Designing an antibody against a bacterial YcfA-like protein

This site on the YcfA-like protein is a helix that mixes charged and polar side chains with an exposed glycine, bordered by loops and a strand. A binder has to repay the cost of stripping water from those polar groups while fitting an uneven surface. All structures and binding outcomes here are computed, not measured.

Target sequence: MHRLNKIQKILKTYKLQVVNTKKGKHPFKVKGIILGTTRHHTYPLKVHGKNPEISKSYLNGIIEEFNLPGNAFTT

Starting antibody Fv: VH: EVQLVESGGGLVQPGGSLRLSCAASGFTFSDSFIHWVRQSPGKGLEWVARILPDLDDTRYADSVKGRFTISADTSKNTAYLQMNSLRAEDTAIYYCSRTDEWGGRLLAYWGQGTLVTVSS VL: DIQMTQSPILLSASVGDRVTITCRASQDVSNGLAWYQQRTNGSPRLLIYSASKLHSGVPSRFSGSRSGTDFTLTISSLQPEDEADYYCQQYLEYPWTFGAGTKVEIK

Here is the predicted structure of the unmutated complex.
């Protein structure tokens, strides 16, 4: 499992950003262009806190939604 | 070893219902994408639906939307395809398939398939 | 929906021959293209992903290439166990779509 700030660093290398909307129950979203396309996309993260842990399910969701390499989050 | 075993296929009349099961083992089911893909002589291979079990994150082909429901029971490591309002064109071998462990878009693992026949 | 047009429908060749199967996407799919093998009574087996990358455990006689929206699967030296149906599939956009298949027969 990885914390949000580590995930943000990796996402930046794919030109994706994490946005805190500060509204509703699920304030964090991943935004950017789906890799290999010109399409903008937004994927909500149902997590709370300043630097929450991001589950493997959410990491796999991000990989699929943005067409990232399957090993994008392994170090 | 990754294993996917489909079951629940059979003969059903048009307008009927059938539930398919995909029993999974050898991987972490709850965080893996599970897909249903069907194969028929008329339409060949056709992607049907997929789910990410932990998040109940689903997508459907337009041809089945509103009639089919994909679901998962993580306590049983089993995905389901509930098929309602069945039509002759739904006749096919139904495969379940798993993508790479990290949720990639590659259908790397396939079950043996289960036959669904929709006929009077 | 992205249509995948595959040719030929049927290919008959001898052991040792170089075999080429083509697939054309109706619109750009970038490198989001896979090739599958399906033997008689078998399930699809992933051979190639990202247009040209060999999946783990697949013999090196299989290769893939891309030119724009045209994609090619090549078997450099056909073996008896390569007798099968072959399918291309785009996975860039939902719904994911497959070519109609190419049957490869051994003479």
């Amino acid at each position: 499992m990885h914390r949000l700030n580590k995930i943000q660093k990796i996402l930046k290398t794919y030109k994706l950003q994490v946005v805190n909307t500060k509204k509703g129950k699920h304030p964090f979203k991943v935004k950017g262009i789906i890799l290999g396309t010109t399409r903008h996309h937004t994927y909500p993260l149902k997590v709370h806190g300043k630097n929450p842990e991001i589950s493997k399910s959410y990491l796999n969701g991000i990989i699929e939604e943005f067409n990232l390499p399957g090993n994008a989050f392994t170090t | 070893e990754v294993q996917l075993v489909e079951s629940g296929g059979g003969l059903v009349q048009p307008g009927g219902s059938l539930r398919l099961s995909c029993a999974a083992s050898g991987f972490t089911f709850s965080d893996s994408f599970i897909h249903w893909v069907r194969q028929s002589p008329g339409k060949g291979l056709e992607w049907v639906a997929r789910i990410l079990p932990d998040l109940d994150d689903t997508r459907y082909a337009d041809s089945v939307k509103g009639r089919f429901t994909i679901s998962a029971d993580t306590s049983k490591n089993t995905a389901y395809l509930q098929m309602n309002s069945l039509r002759a064109e739904d006749t096919a071998i139904y495969y379940c398939s798993r993508t790479d462990e990290w949720g990639g878009r590659l259908l790397a693992y396939w079950g043996q398939g289960t036959l669904v026949t929709v006929s009077s | 929906d992205i249509q995948m047009t595959q040719s030929p429908i049927l290919l008959s060749a001898s052991v040792g021959d170089r075999v080429t199967i083509t697939c054309r996407a109706s619109q750009d799919v970038s490198n989001g293209l896979a090739w599958y093998q399906q033997r008689t009574n078998g399930s699809p087996r992933l051979l190639i992903y990202s247009a040209s990358k060999l999946h783990s455990g697949v013999p090196s006689r299989f290769s893939g290439s891309r030119s724009g929206t045209d994609f090619t699967l090549t078997i450099s030296s056909l073996q008896p166990e390569d007798e099968a149906d072959y399918y291309c599939q785009q996975y860039l956009e939902y719904p994911w779509t497959f070519g109609a298949g190419t049957k490869v027969e051994i003479k």

The prefixes H: and L: mark the binder's heavy and light chains, each numbered sequentially; unprefixed residues belong to the target. Each step edits the parent, the best design so far.

1. Q: What follows from H:S30N/L:S30N, in CDR-H1 and CDR-L1?

A: Predicted affinity is essentially unchanged, and the parent stays. H:Asn30 only grazes Ser57, as the serine does. L:Asn30 turns a faint contact with Gly36 into packing and a hydrogen bond to its backbone. That bond brings no net gain, perhaps because it merely replaces one with water.

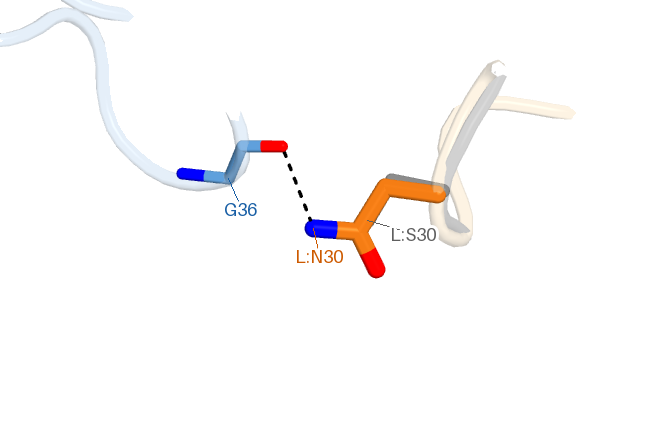
L:S30N beside Gly36, with the old side chain gray, the new one orange and the target blue. Dashes in these pictures mark polar contacts in a single prediction; the description keeps to bonds found in a majority of the models.

2. Q: How does H:F33L/H:W102S, in CDR-H1 and CDR-H3, fare?

A: Computed binding goes up, and this design becomes the parent. H:Phe33 lies against Gly61 and Glu64, whereas H:Leu33 keeps only Glu64. H:Trp102 hardly reaches Gly70, but H:Ser102 forms a backbone-to-backbone hydrogen bond with it. H:Asp57 also gains a hydrogen bond to Tyr43. Shedding bulky rings may let the loops settle better, though neither edit can be credited alone.

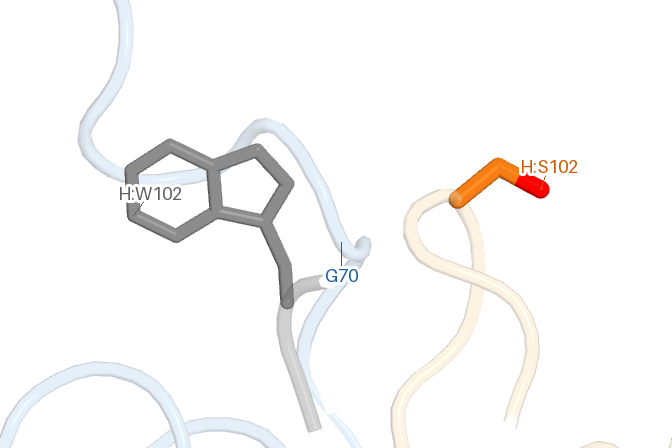
H:W102S near Gly70.

3. Q: What does L:S30R do in CDR-L1?

A: Predicted affinity decreases, so the edit is dropped. Arginine rests against Gly36, which serine only brushes, but gains no salt bridge. Since neutral asparagine seems tolerated here, the cost may come from a long, charged side chain without a partner.

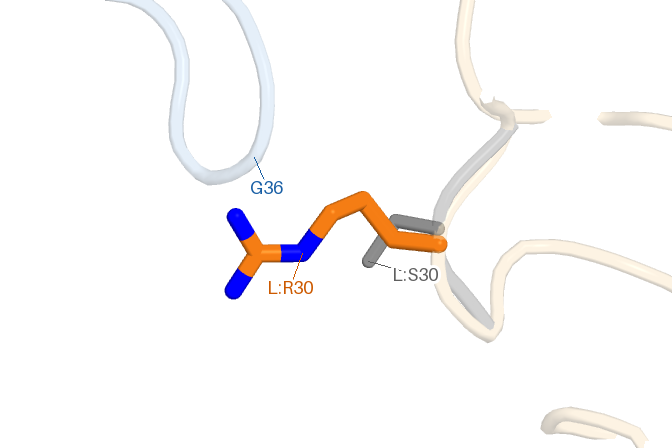
L:S30R beside Gly36.

4. Q: What comes of H:R50K in CDR-H2?

A: The variant is expected to be a stronger binder and becomes the parent. Lysine keeps arginine's salt bridges to Glu64 and Glu65 and adds packing against Glu64. H:Arg105 gains a salt bridge to Glu64, and H:Asp57 no longer sits close to the like-charged Glu65, although L:Glu93 loses its packing on Arg39. The compact ammonium group probably lets the surrounding charges arrange themselves better.

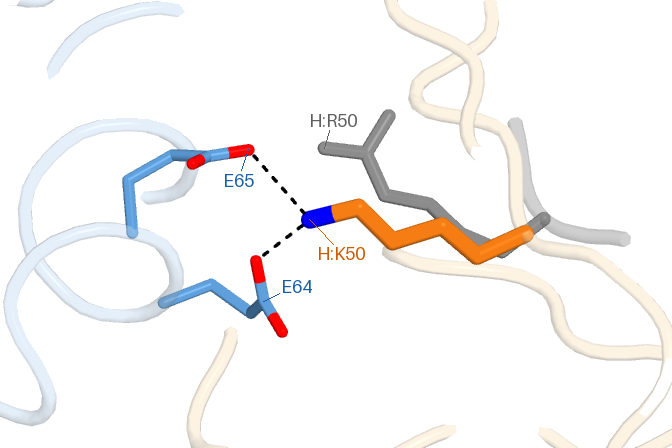
H:R50K with Glu64 and Glu65.

5. Q: How does H:D31G/H:R105E, in CDR-H1 and CDR-H3, compare?

A: Computed binding goes down sharply, and the parent stays. The variant cannot be placed reliably on the target. In the parent, H:Asp31 lies against Lys56 and Ser57, and its backbone hydrogen-bonds to Asn60. H:Arg105 pairs with Glu64, packs against it and Asn67, and hydrogen-bonds to the backbone of Glu64 and Glu65. Reversing that charge plausibly causes repulsion, but the glycine may also contribute.

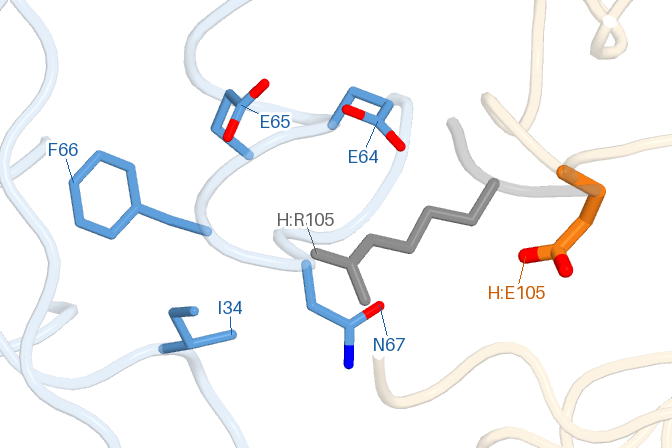
H:R105E near Glu64, Glu65 and Asn67.

6. Q: What is the effect of H:L33I/L:W96D, in CDR-H1 and CDR-L3?

A: Predicted affinity decreases greatly, and neither edit is kept. Isoleucine touches Asn60 and Glu64, just as the parent's leucine does. L:Trp96 grazes Glu64, while the aspartate makes no lasting contact. H:Arg105 loses its salt bridge, and H:Asp57 loses packing on Tyr43 and again approaches Glu65. A new acid near the glutamates, in place of a supporting ring, is a plausible cause, though it is not tested alone.

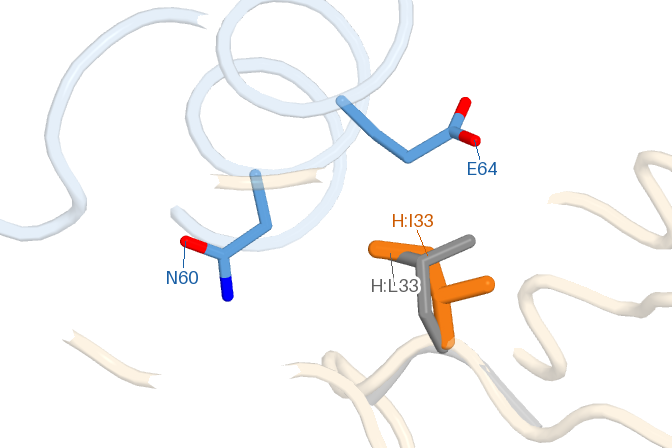
H:L33I with Asn60 and Glu64.

7. Q: What happens with H:T28S/H:L55D, in CDR-H1 and CDR-H2?

A: This is expected to be a much weaker binder and is discarded. No dependable binding pose emerges. In the parent, H:Thr28 has no stable target contact, while H:Leu55 covers Ser57 and Tyr58. Suspicion therefore falls on the aspartate, which is costly to desolvate and a poor substitute for leucine against an aromatic ring.

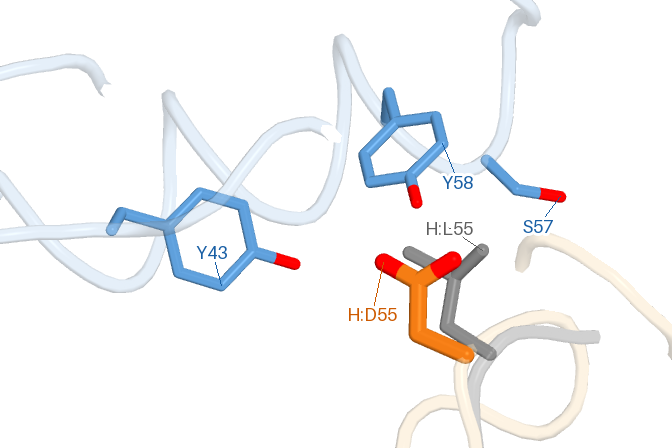
H:L55D near Tyr43, Ser57 and Tyr58.

8. Q: And if the pair is H:L55D/L:L92Y, in CDR-H2 and CDR-L3?

A: Computed binding again goes down steeply, so the parent stays. The pose is too uncertain to show new contacts. Besides H:Leu55, the variant gives up L:Leu92, which nestles against Gly36 and Thr37. The edit shared with step 7 points to H:L55D and leaves the tyrosine's own effect unknown.

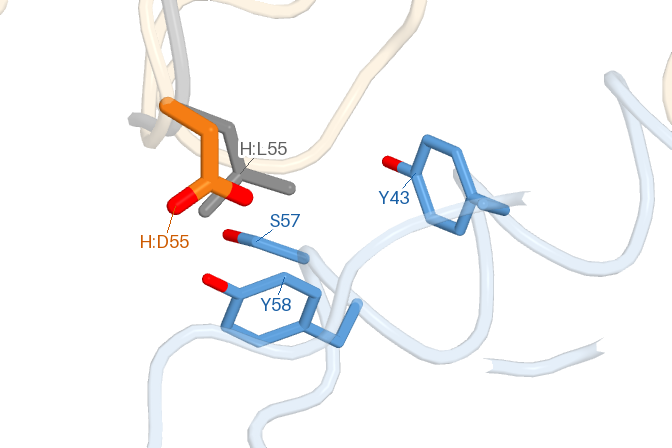
H:L55D, from this pair of edits, near Tyr43, Ser57 and Tyr58.

9. Q: What does H:R59I do in CDR-H2?

A: Predicted affinity decreases by a wide margin, and the edit is dropped. Arginine forms a salt bridge with Glu65, whereas the short, nonpolar isoleucine makes no lasting contact. H:Arg105 also loses its salt bridge, H:Lys50 its packing on Glu64, and H:Asp57 its packing on Tyr43. New hydrogen bonds from H:His35 to Glu64 and from H:Gly104 to Leu68 do not compensate, suggesting that the charges work as a network.

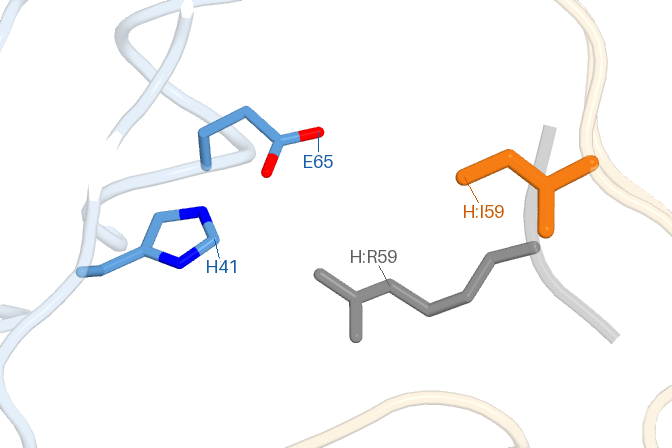
H:R59I with His41 and Glu65.

10. Q: How does H:S102E in CDR-H3 fare?

A: Computed binding goes down, and the parent stays. The parent's serine lightly touches Asn60 and Gly70; glutamate only skims Pro69, and the binder shifts. CDR-H3 gains backbone hydrogen bonds to Asn67, Leu68 and Gly70, but H:Arg59 loses Glu65 and H:Asp57 loses Tyr43. The longer side chain seems to favor a pose that trades away more valuable CDR-H2 contacts.

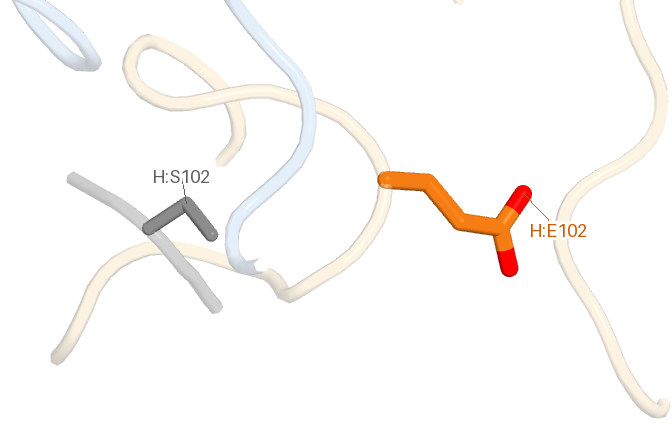
H:S102E, with no target residue near enough to be drawn.

11. Q: What about H:S102K/H:G103R, both in CDR-H3?

A: A far weaker binder is expected, and both edits are dropped. H:Lys102 brushes Leu68, Pro69 and Gly70. H:Gly103 sits lightly by Asn60, Ile63 and Glu64, whereas the arginine skims Leu35 and Asn67 through Pro69. Neither new charge finds an acid. Hydrogen bonds form elsewhere, but the H:Arg105 salt bridge is lost, as is packing by H:Lys50 and H:Asp57. Together with steps 2 and 10, this suggests that the loop tip suits small residues.

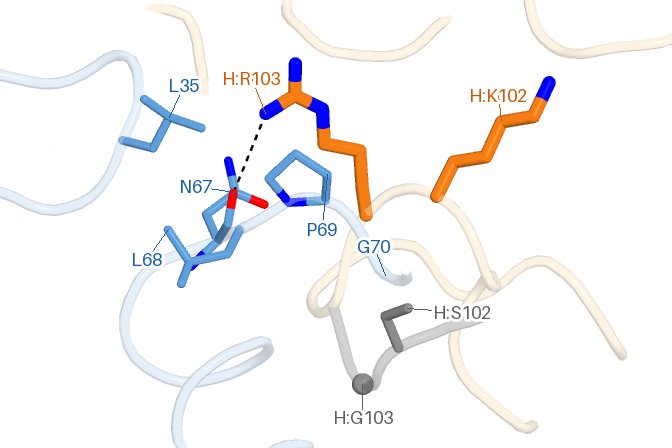
H:S102K/H:G103R near Leu35, Asn67, Leu68, Pro69 and Gly70.

12. Q: What results from H:R105H/L:Y94N, in CDR-H3 and CDR-L3?

A: Predicted affinity decreases sharply, leaving the parent in place. No trustworthy pose is found. Both original residues hold Glu64, with L:Tyr94 packing against it and supplying a hydrogen bond. Histidine is shorter than arginine and mostly neutral, and asparagine lacks tyrosine's reach, so either edit could loosen that grip.

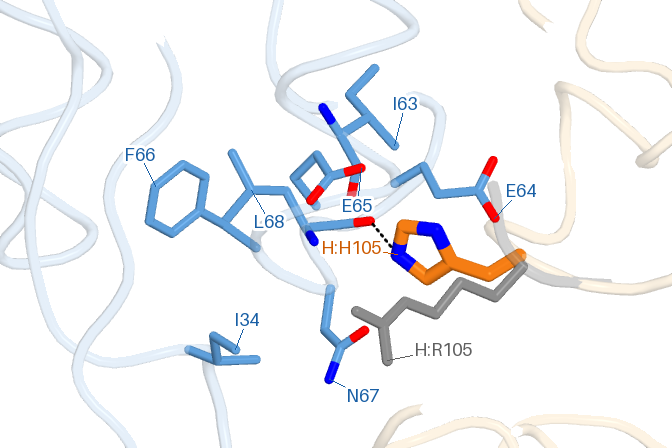
H:R105H near Glu64, Glu65 and Asn67.

13. Q: What does H:L52M do in CDR-H2?

A: Computed binding goes down a long way, and the edit is not kept. Leucine makes only glancing contact with Tyr43, Ser57 and Gly61. Methionine presses on Ser57 and Asn60, while H:Asp57 loses its packing on Tyr43. These modest changes do not readily explain so large a drop.

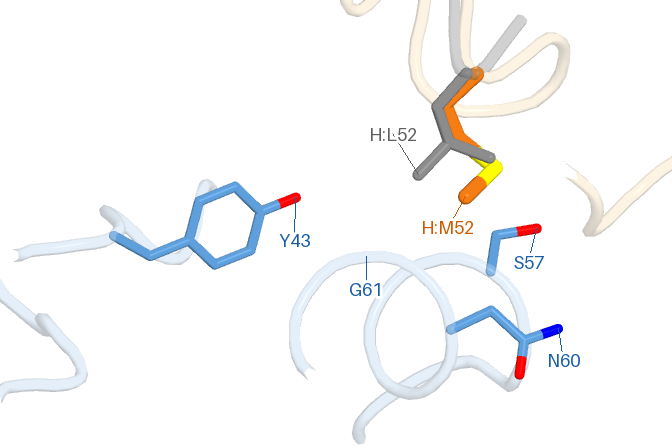
H:L52M with Tyr43, Ser57, Asn60 and Gly61.

14. Q: How does H:R105W in CDR-H3 compare?

A: The variant is expected to be a much weaker binder, so the parent stays. Its position on the target cannot be modelled with confidence. Tryptophan offers surface area, but neither the charge nor the multiple hydrogen-bond donors that arginine presents to Glu64 and the nearby backbone. This single edit shows that replacing H:Arg105 can be enough to cause a large predicted loss.

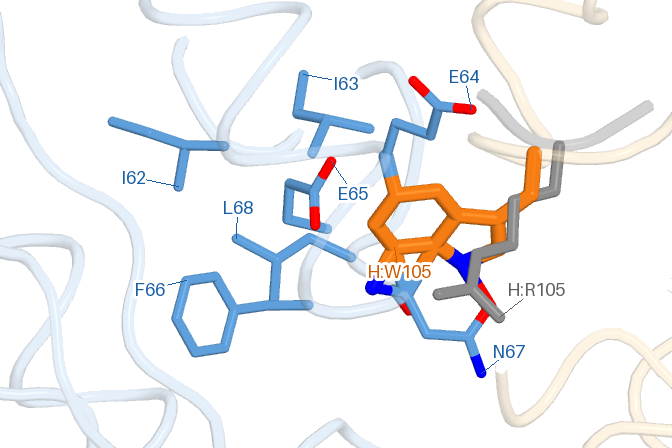
H:R105W near Glu64, Glu65 and Asn67.

15. Q: What follows from H:L52F in CDR-H2?

A: Predicted affinity decreases greatly, and the edit is discarded. Where leucine sits lightly, phenylalanine packs against Ser57, Tyr58, Asn60 and Gly61, and the binder moves. H:Leu55 loses Ser57, and H:Asp57 loses both its hydrogen bond and its packing with Tyr43. The ring appears to gain contact at its neighbors' expense.

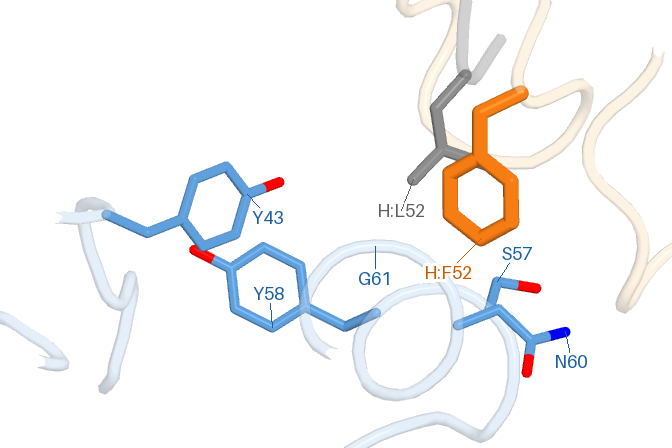
H:L52F with Tyr43, Ser57, Tyr58, Asn60 and Gly61.

16. Q: What is the effect of H:L52V/H:L55N, both in CDR-H2?

A: Computed binding goes down steeply, and the parent stays. Valine grazes much the same surface as leucine. H:Asn55 keeps Tyr58 but trades Ser57 for Lys46, to which its backbone hydrogen-bonds. Despite small gains elsewhere, H:Asp31 loses Ser57, and H:Arg105 loses its salt bridge and backbone hydrogen bond with Glu64. Either edit may be responsible. With both larger and smaller replacements faring badly, leucine's particular shape may matter at H:52.

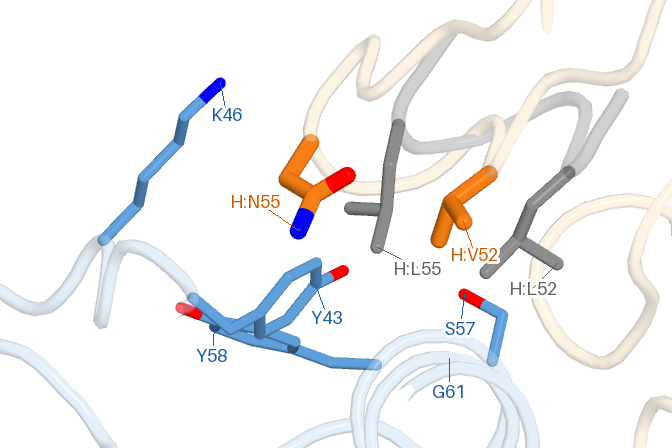
H:L52V/H:L55N with Tyr43, Lys46, Ser57, Tyr58 and Gly61.

The best design overall comes from step 4 and carries H:F33L/H:R50K/H:W102S. It is expected to be a stronger binder than the starting antibody, and its interface is modelled with moderate confidence.

Final design: VH: EVQLVESGGGLVQPGGSLRLSCAASGFTFSDSLIHWVRQSPGKGLEWVAKILPDLDDTRYADSVKGRFTISADTSKNTAYLQMNSLRAEDTAIYYCSRTDESGGRLLAYWGQGTLVTVSS VL: DIQMTQSPILLSASVGDRVTITCRASQDVSNGLAWYQQRTNGSPRLLIYSASKLHSGVPSRFSGSRSGTDFTLTISSLQPEDEADYYCQQYLEYPWTFGAGTKVEIK

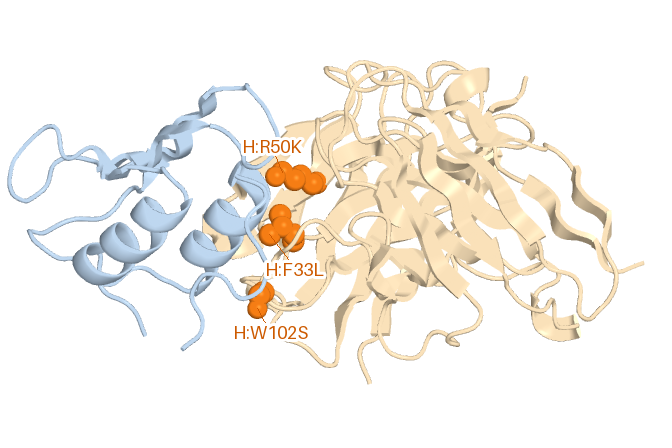
The final complex, with the target pale blue, the binder pale orange and the side chains that differ from the start as orange spheres.

The predictions favor a binder that surrounds Glu64 and Glu65 with well-placed positive charges: lysine at H:50 and arginines at H:59 and H:105, the last also binding the target's backbone. L:Tyr94 adds a hydrogen bond to Glu64, and H:Leu33 packs alongside. Further along the helix, they favor nonpolar H:Leu55 against Ser57 and Tyr58, with leucine retained at H:52. H:Asp31 and H:Asp54 contact Ser57, H:Asp57 bonds to Tyr43, and L:Leu92 and L:Glu93 hold the loop from Gly36 to Arg39, though none of these is tested alone.

Small residues appear to suit H:102 and H:103. The predictions argue against removing the positive charges, adding acids near the glutamates, making H:55 polar, or placing long charged side chains where they have no partner. Extra contacts are a poor bargain when they disturb the salt bridges or the fit at Tyr43.